Substitutions in a minibinder against an AtuA-like ferredoxin-fold domain-containing protein

The starting design is a 76-residue minibinder that lays its first strand alongside a strand of the target, a bacterial AtuA-like ferredoxin-fold domain-containing protein, and rests against an adjacent helix.

Target sequence: MKIKLIDIAHGRSGDKGDAANVGIIAYDDAGYDIIKKHLTTERVKEHFKGICFGIIERYELPNLRALNFILNNTLGGGGTVSLKHDAQGKTLAAALLRMEIEV

Starting design: SPEKLEATETKDGRRVTVSVDGDDQRVTLNGEELVVKSYRRLSPSERVFDVEDRDGRRGRVRVDIARGELDFKYQN

Here is the predicted structure of the unmutated complex.
């Protein structure tokens, strides 16, 4: 069965120096278990092919039912990443939330 | 808390993923799990994995969290 990430989580993103961060926050425990299992750094790296040129790191925030991703070397750095988001009319979080997950 | 790290780099035709979950360390190269021969934390930001592929060829992964870098090289 395929589900959309946006149906089980919400997200936010922002700049951190030459990197971007993307937080994905599950609505409940079941959603958190799904994103922990399926929302891997390999999946995120492929999803942002051509945008993120550094490593993808993932950190768990279980008290918030959240995962935080660091997208290193994203479009040459902080302010540029923000301008790219605005120019495309989308955020990195919104872009990630369009991912489909097979459960 | 036990150490938890997952990181992926894709460059030069290689996809390398490392994960650390307490005492469980794993490394994959293009989806193939490598044997982790040793794992060292050199600093708060630096990790080194010595690995061996299925052909017995040795390699090393270096991760620098502070610099956002991951390198894989075969050792000769």
């Amino acid at each position: 069965m395929k589900i959309k990430l946006i149906d089980i989580a919400h997200g936010r993103s922002g700049d951190k120096g030459d990197a971007a961060n993307v937080g994905i926050i599950a609505y409940d425990d079941a959603g958190y278990d799904i994103i922990k299992k399926h929302l891997t750094t390999e999946r995120v790296k492929e999803h942002f092919k051509g945008i993120c040129f550094g490593i993808i790191e993932r950190y768990e925030l279980p008290n918030l039912r959240a995962l935080n991703f660091i997208l290193n070397n994203t479009l040459g750095g902080g302010g540029t990443v923000s301008l790219k988001h605005d120019a495309q009319g989308k955020t990195l979080a919104a872009a990630l939330l369009r991912m489909e997950i097979e459960v | 808390s036990p150490e938890k790290l997952e990181a992926t780099e894709t460059k030069d035709g290689r996809r390398v993923t490392v994960s650390v979950d307490g005492d469980d360390q794993r490394v994959t190269l293009n989806g193939e799990e490598l044997v982790v021969k040793s794992y060292r934390r050199l600093s708060p930001s630096e990790r080194v994995f010595d690995v061996e592929d299925r052909d017995g060829r040795r390699g090393r992964v270096r991760v620098d969290i502070a610099r956002g870098e991951l390198d894989f090289k075969y050792q000769n």

Binder E6 and T8 form backbone hydrogen bonds with target R58 and I56, and both side chains hydrogen-bond to target T41. Binder K4 and E9 make salt bridges with target E60 and K45, while binder R15, T17 and T28 gather around target E42. All structures and binding changes are computed rather than measured, with each outcome reflecting how a structure prediction model rates the variant's interface. Each variant is built on and compared with the template, the best design so far.

1. L42->I alters a leucine in the binder's fourth strand that has no consistent contact with the target. Predicted affinity is essentially unchanged, and the starting design remains the template. The isoleucine also stays out of the interface. A salt bridge appears between binder R15 and target E42, without evident benefit.

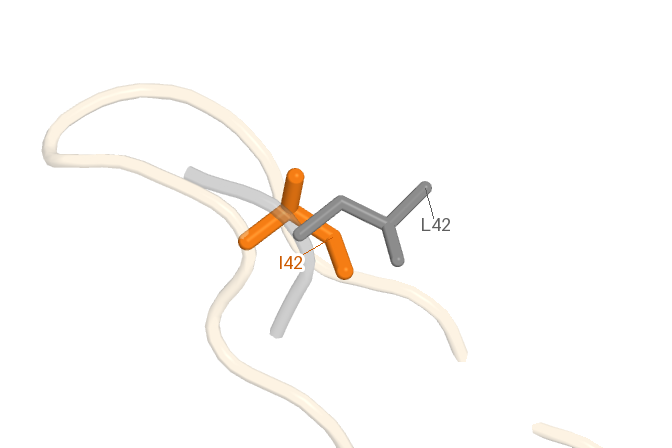
Binder L42->I, with the old side chain gray and the new one orange; target residues, blue in close-ups, are too distant to appear here. Dashes in these pictures mark polar contacts in a single prediction; a bond that most other predictions lack is treated as absent in the text.

2. I65->T replaces a binder loop isoleucine that grazes target E57 and Y59. Predicted affinity increases greatly, and the variant becomes the template. The threonine rests against target E57, and binder R15 forms a salt bridge with target E42. That bridge also appears in variant 1, so the likelier explanation is that a smaller, polar side chain suits the neighboring charged glutamate better than a hydrophobic one.

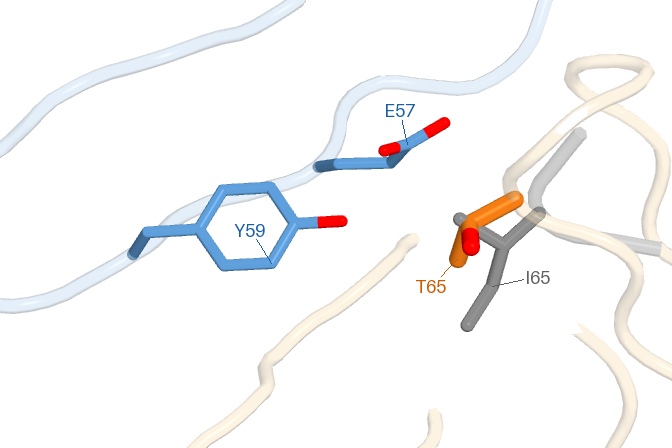
Binder I65->T beside target E57 and Y59.

3. T8->Y changes a first-strand binder threonine that hydrogen-bonds to target T41, lies against T41 and E42, and pairs with the backbone of I56. The variant ranks far worse and is set aside. The model no longer places the binder with confidence. An aromatic ring is probably too large for the space between the target's helix and strand, and its hydroxyl cannot sit where threonine's does.

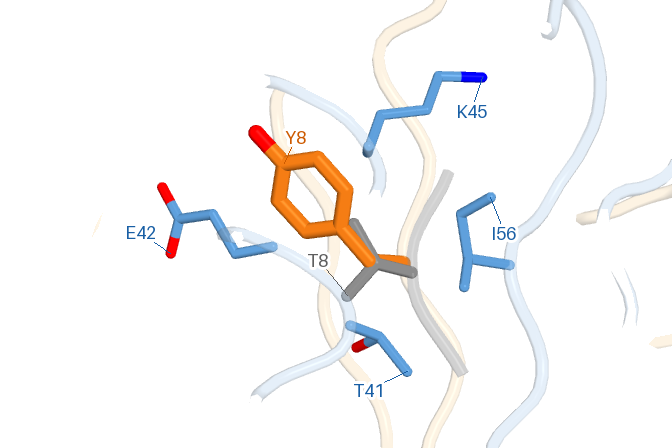
Binder T8->Y with target T41, E42, K45 and I56.

4. L70->R substitutes a leucine in the binder's seventh strand that contacts target I55. Computed binding goes down sharply, so leucine stays. The arginine still touches I55 and binder E9 reaches target G54, but binder R15 loses its packing and salt bridge with target E42. A charged group is likely a poor neighbor for the hydrophobic I55.

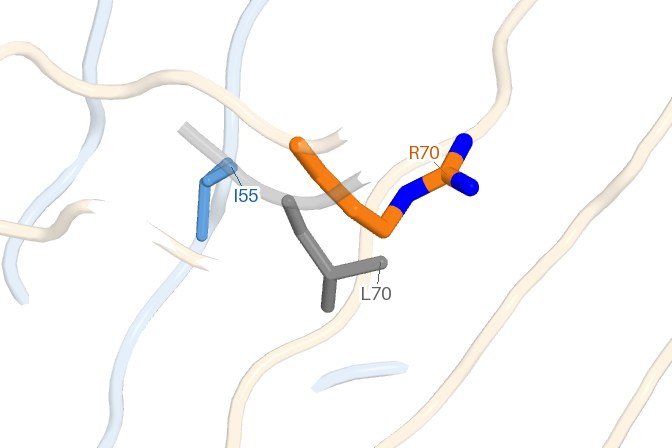
Binder L70->R next to target I55.

5. E9->F exchanges a first-strand binder glutamate that forms a salt bridge with target K45 and leans on I55. Predicted affinity is lower, and the template is unchanged. The phenylalanine covers target G54 and I55. Binder E6 gains a salt bridge with target R58 and binder G68 a backbone hydrogen bond with target I55, while binder K4 loses its packing with target E60. The added contacts apparently do not compensate for removing the negative charge near K45.

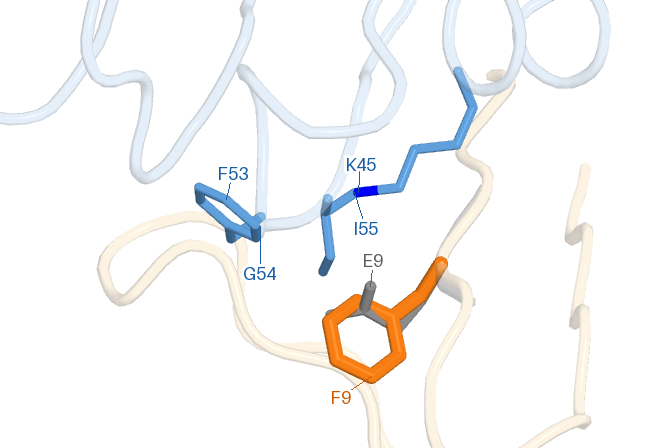
Binder E9->F with target K45, F53, G54 and I55.

6. E6->Y replaces the first-strand binder glutamate that hydrogen-bonds to both the backbone and side chain of target T41 and pairs with the backbone of R58. By the model, the variant is far less likely to bind, and it is dropped. No reliable placement emerges from which to read contacts. The ring plausibly crowds the start of the target helix.

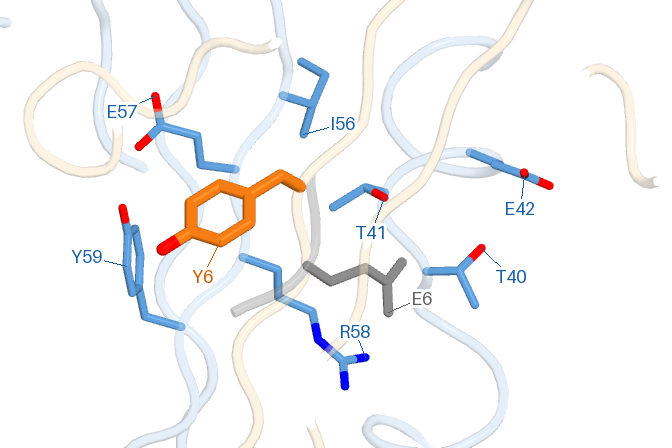
Binder E6->Y, overlaid on the template's pose, near target T40, T41, E42 and R58.

7. E6->G removes the same binder side chain, which in the template reaches target T41. Predicted affinity decreases steeply, and glutamate is retained. The binder's position is again uncertain. Beyond offering no side chain, glycine is flexible and a poor strand former, so it may loosen the backbone that pairs with target R58.

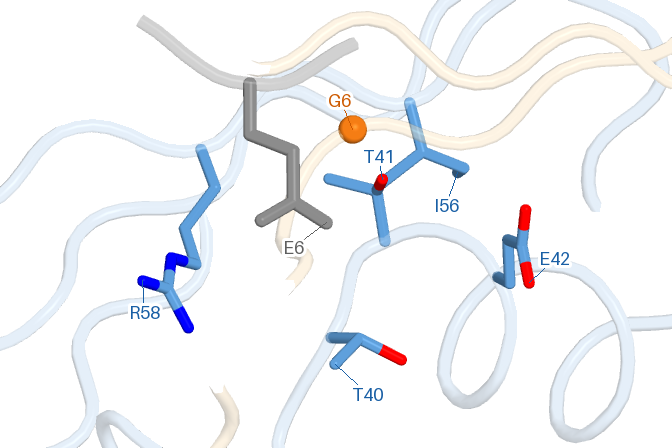
Binder E6->G, overlaid on the template's pose, near target T40, T41, E42 and R58.

8. E9->K reverses the charge of the binder glutamate that touches target I55 and pairs with K45. The variant ranks worse and is not kept. The lysine maintains contact with I55 but cannot make the salt bridge. As with phenylalanine, the cost probably comes from losing an acidic partner for target K45.

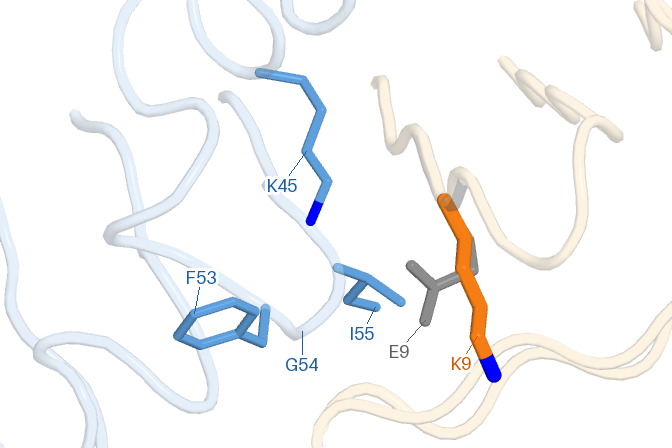
Binder E9->K with target K45, F53, G54 and I55.

9. T10->D changes a first-strand binder threonine that only brushes target K45. Computed binding goes up, and the substitution joins the template. The aspartate sits more closely against K45, although it also approaches the like-charged target E46. No salt bridge is seen, but general attraction to the lysine may outweigh that repulsion.

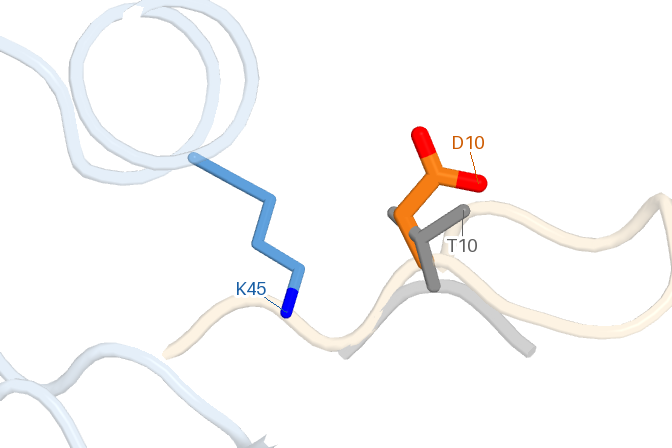
Binder T10->D beside target K45.

10. E6->M substitutes the binder glutamate that, in this template, rests on target T40 and T41 and keeps its hydrogen bonds to T41 and R58. Predicted affinity is much lower, and the template stands. The model cannot settle on a bound arrangement. Methionine is roughly as long as glutamate, which suggests that a long nonpolar side chain is unsuited to the polar groups at the start of the helix.

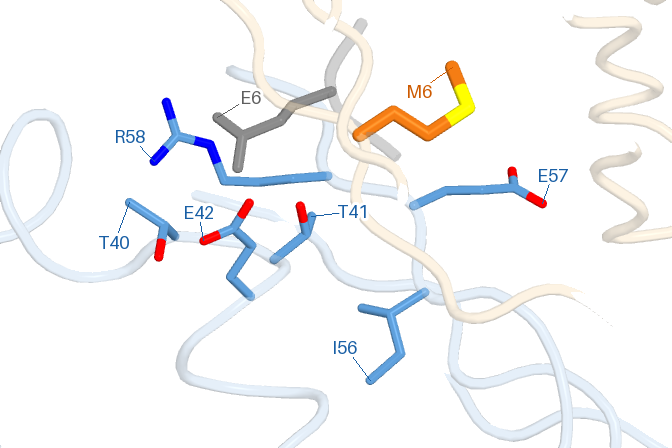
Binder E6->M, overlaid on the template's pose, near target T40, T41, E42 and R58.

11. E69->P alters a glutamate in the binder's seventh strand that has marginal contact with target I55. The variant ranks far below the template and is discarded. Its docking is too uncertain to interpret. Since the glutamate contributes little directly, the likely cause is structural: proline lacks a backbone NH and may distort the strand that carries binder L70.

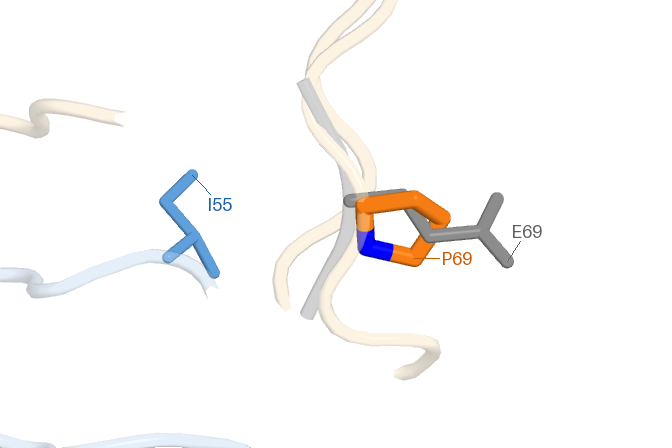
Binder E69->P near target I55.

12. L70->I swaps the binder leucine, here in light contact with target I55, for its isomer. Predicted affinity decreases, and leucine is kept. The isoleucine packs against I55 and binder D10 is no longer close to target E46, but binder E9 loses its salt bridge with target K45. Branching nearer the backbone may shift how the binder sits, so hydrophobicity alone seems insufficient here.

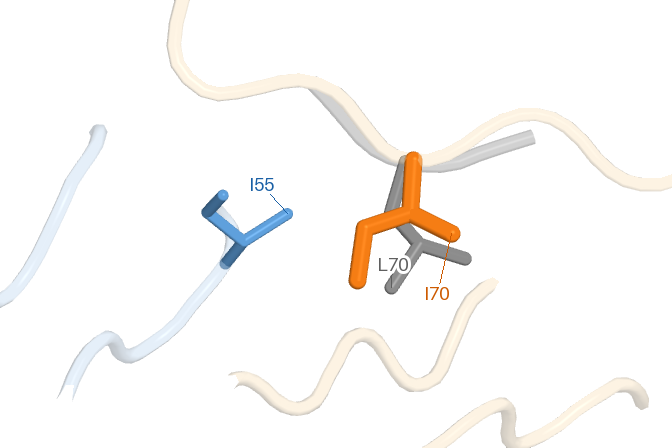
Binder L70->I next to target I55.

13. E6->S shortens the binder side chain that contacts target T40 and hydrogen-bonds to T41. Computed binding stays about level, and the template keeps glutamate. The serine retains only the backbone hydrogen bond with target R58, and binder D10 moves clear of target E46. The glutamate's bonds to T41 therefore appear dispensable, perhaps because a small polar residue preserves the strand pairing without crowding the helix.

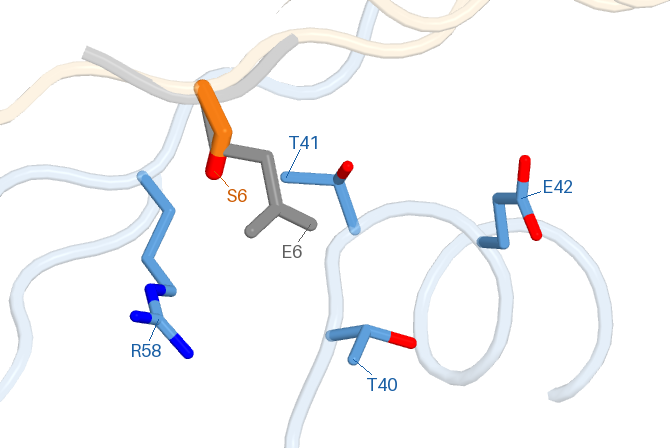
Binder E6->S with target T40, T41, E42 and R58.

14. V63->L lengthens a valine in the binder's sixth strand that makes no lasting contact with the target. Predicted affinity is higher, and this variant becomes the template. The leucine just reaches target I55, and binder L70 now packs more firmly against that residue. Binder E9 loses its salt bridge with target K45, while binder D10 no longer lies near target E46. A snugger hydrophobic fit around I55 is a plausible source of the gain.

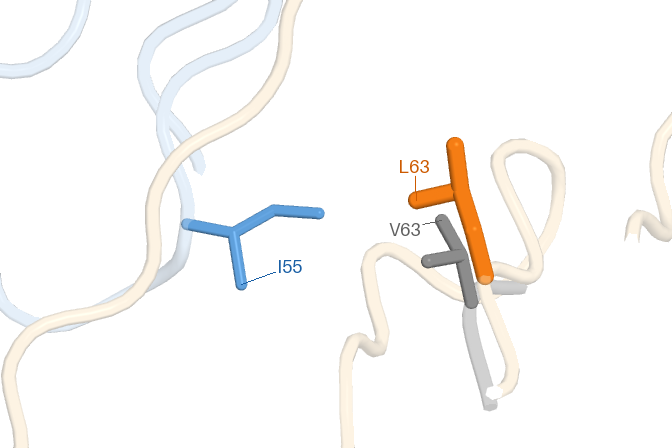
Binder V63->L near target I55.

15. E6->H puts histidine in place of the binder glutamate, which still hydrogen-bonds to target T41 and pairs with R58. Computed binding goes far down, and the substitution is not carried forward. The histidine keeps the backbone bond and lies against R58, with no contact to T41, while binder E9 regains its salt bridge with target K45. Serine gives up T41 at no apparent cost, so the ring's bulk or shape is the more likely problem.

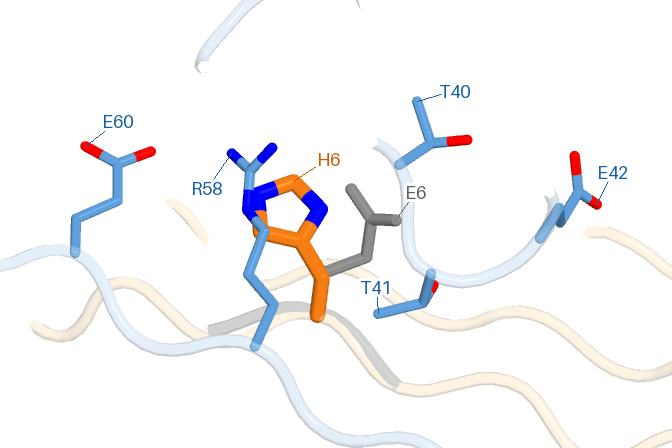
Binder E6->H with target T40, T41, E42, R58 and E60.

16. L63->M replaces the binder leucine that lightly touches target I55. The model finds this variant less likely to bind, so leucine remains. The methionine makes no stable contact with the target. Neither does valine, suggesting that leucine's combination of reach and branching best supports the packing around I55.

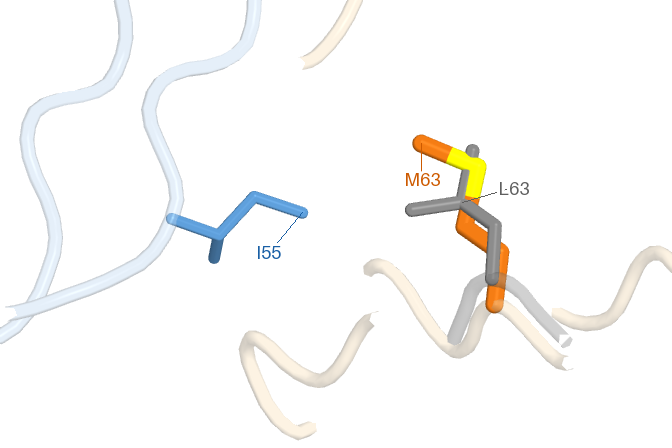
Binder L63->M near target I55.

17. R15->W changes an arginine in the binder's second strand that lies against target E42. The variant ranks worse, leaving the template as it is. The tryptophan touches both E42 and K45 of the target, and binder E9 recovers its salt bridge with K45. These contacts do not explain the decline, though the loss of a positive charge near the acidic E42 may contribute.

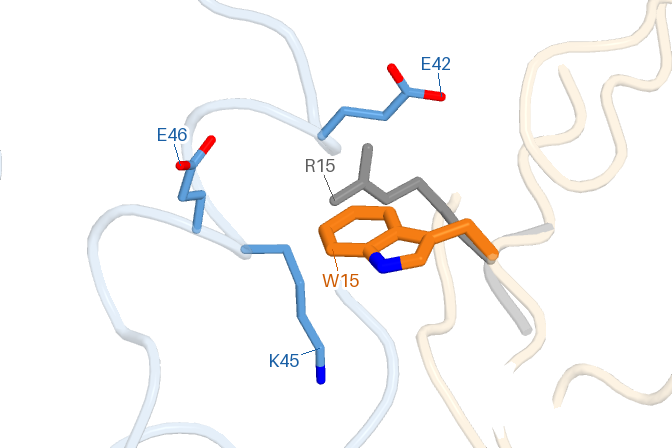
Binder R15->W with target E42, K45 and E46.

18. T8->N exchanges the binder threonine that hydrogen-bonds to target T41 and nestles among T41, E42 and K45. Predicted affinity decreases greatly, and threonine stays. The asparagine preserves backbone pairing with target I56 and still touches T41 and E42, but loses the T41 hydrogen bond and the K45 contact. Binder R15 and T17 also lose their packing against target E42. Together with the tyrosine result, this suggests a need for threonine's compact shape and closely held hydroxyl.

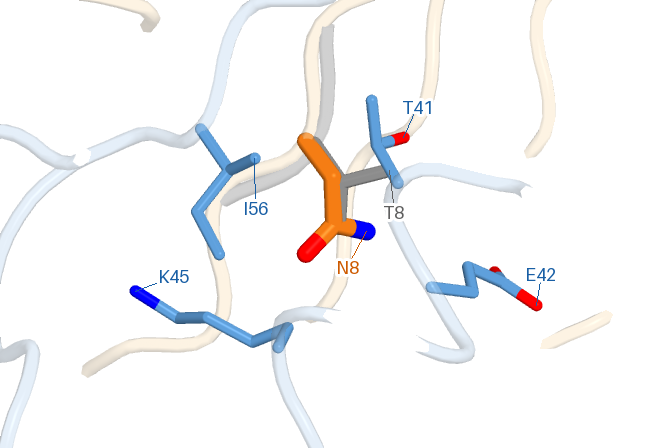
Binder T8->N with target T41, E42, K45 and I56.

19. E9->I substitutes the binder glutamate whose only contact in this template is with target I55. Computed binding goes down, and the variant is set aside. The isoleucine lies over target G54 and I55, while binder R15 loses contact with target E42. Like phenylalanine and lysine, it removes a negative charge near target K45, which may matter even without a persistent salt bridge.

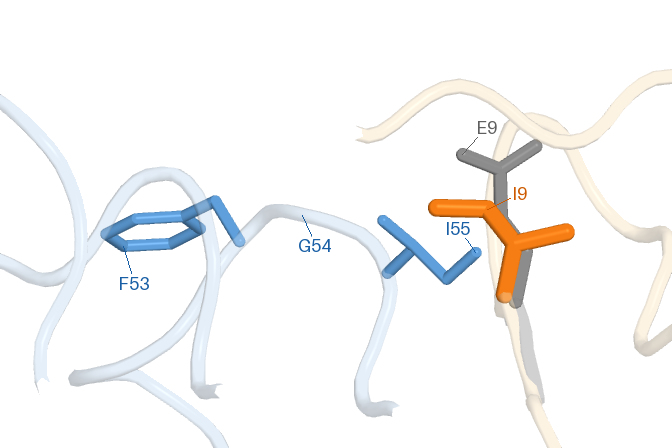
Binder E9->I with target F53, G54 and I55.

The best design overall is variant 14, which carries I65->T, T10->D and V63->L. It ranks far better than the starting design, and its interface is predicted with confidence.

Final design: SPEKLEATEDKDGRRVTVSVDGDDQRVTLNGEELVVKSYRRLSPSERVFDVEDRDGRRGRVRLDTARGELDFKYQN

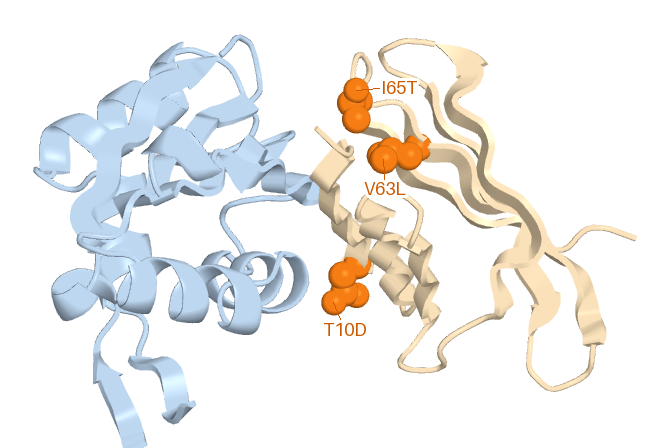
The final complex, with the target pale blue, the binder pale orange and the side chains that differ from the starting design shown as orange spheres.

The predictions favor a binder whose first strand carries the interface, pairing through positions 6 and 8 with the backbones of target R58 and I56. At binder position 8 they favor threonine, which hydrogen-bonds to target T41. Position 6 accepts glutamate or serine, whereas tyrosine, histidine, methionine and glycine all greatly lower predicted affinity. Along the same strand, binder K4, L5 and A7 meet target E60, Y59 and E57, although no variant tests them.

Around this strand, the model prefers acidic residues at binder positions 9 and 10 near target K45, arginine at position 15 beside target E42, and a small polar threonine at position 65 against target E57. Target I55 is best served by leucines at binder positions 63 and 70, where even similar hydrophobic residues rank worse. The predictions argue against arginine at binder position 70, proline at position 69, and trading the charges at positions 9 and 15 for extra hydrophobic contact.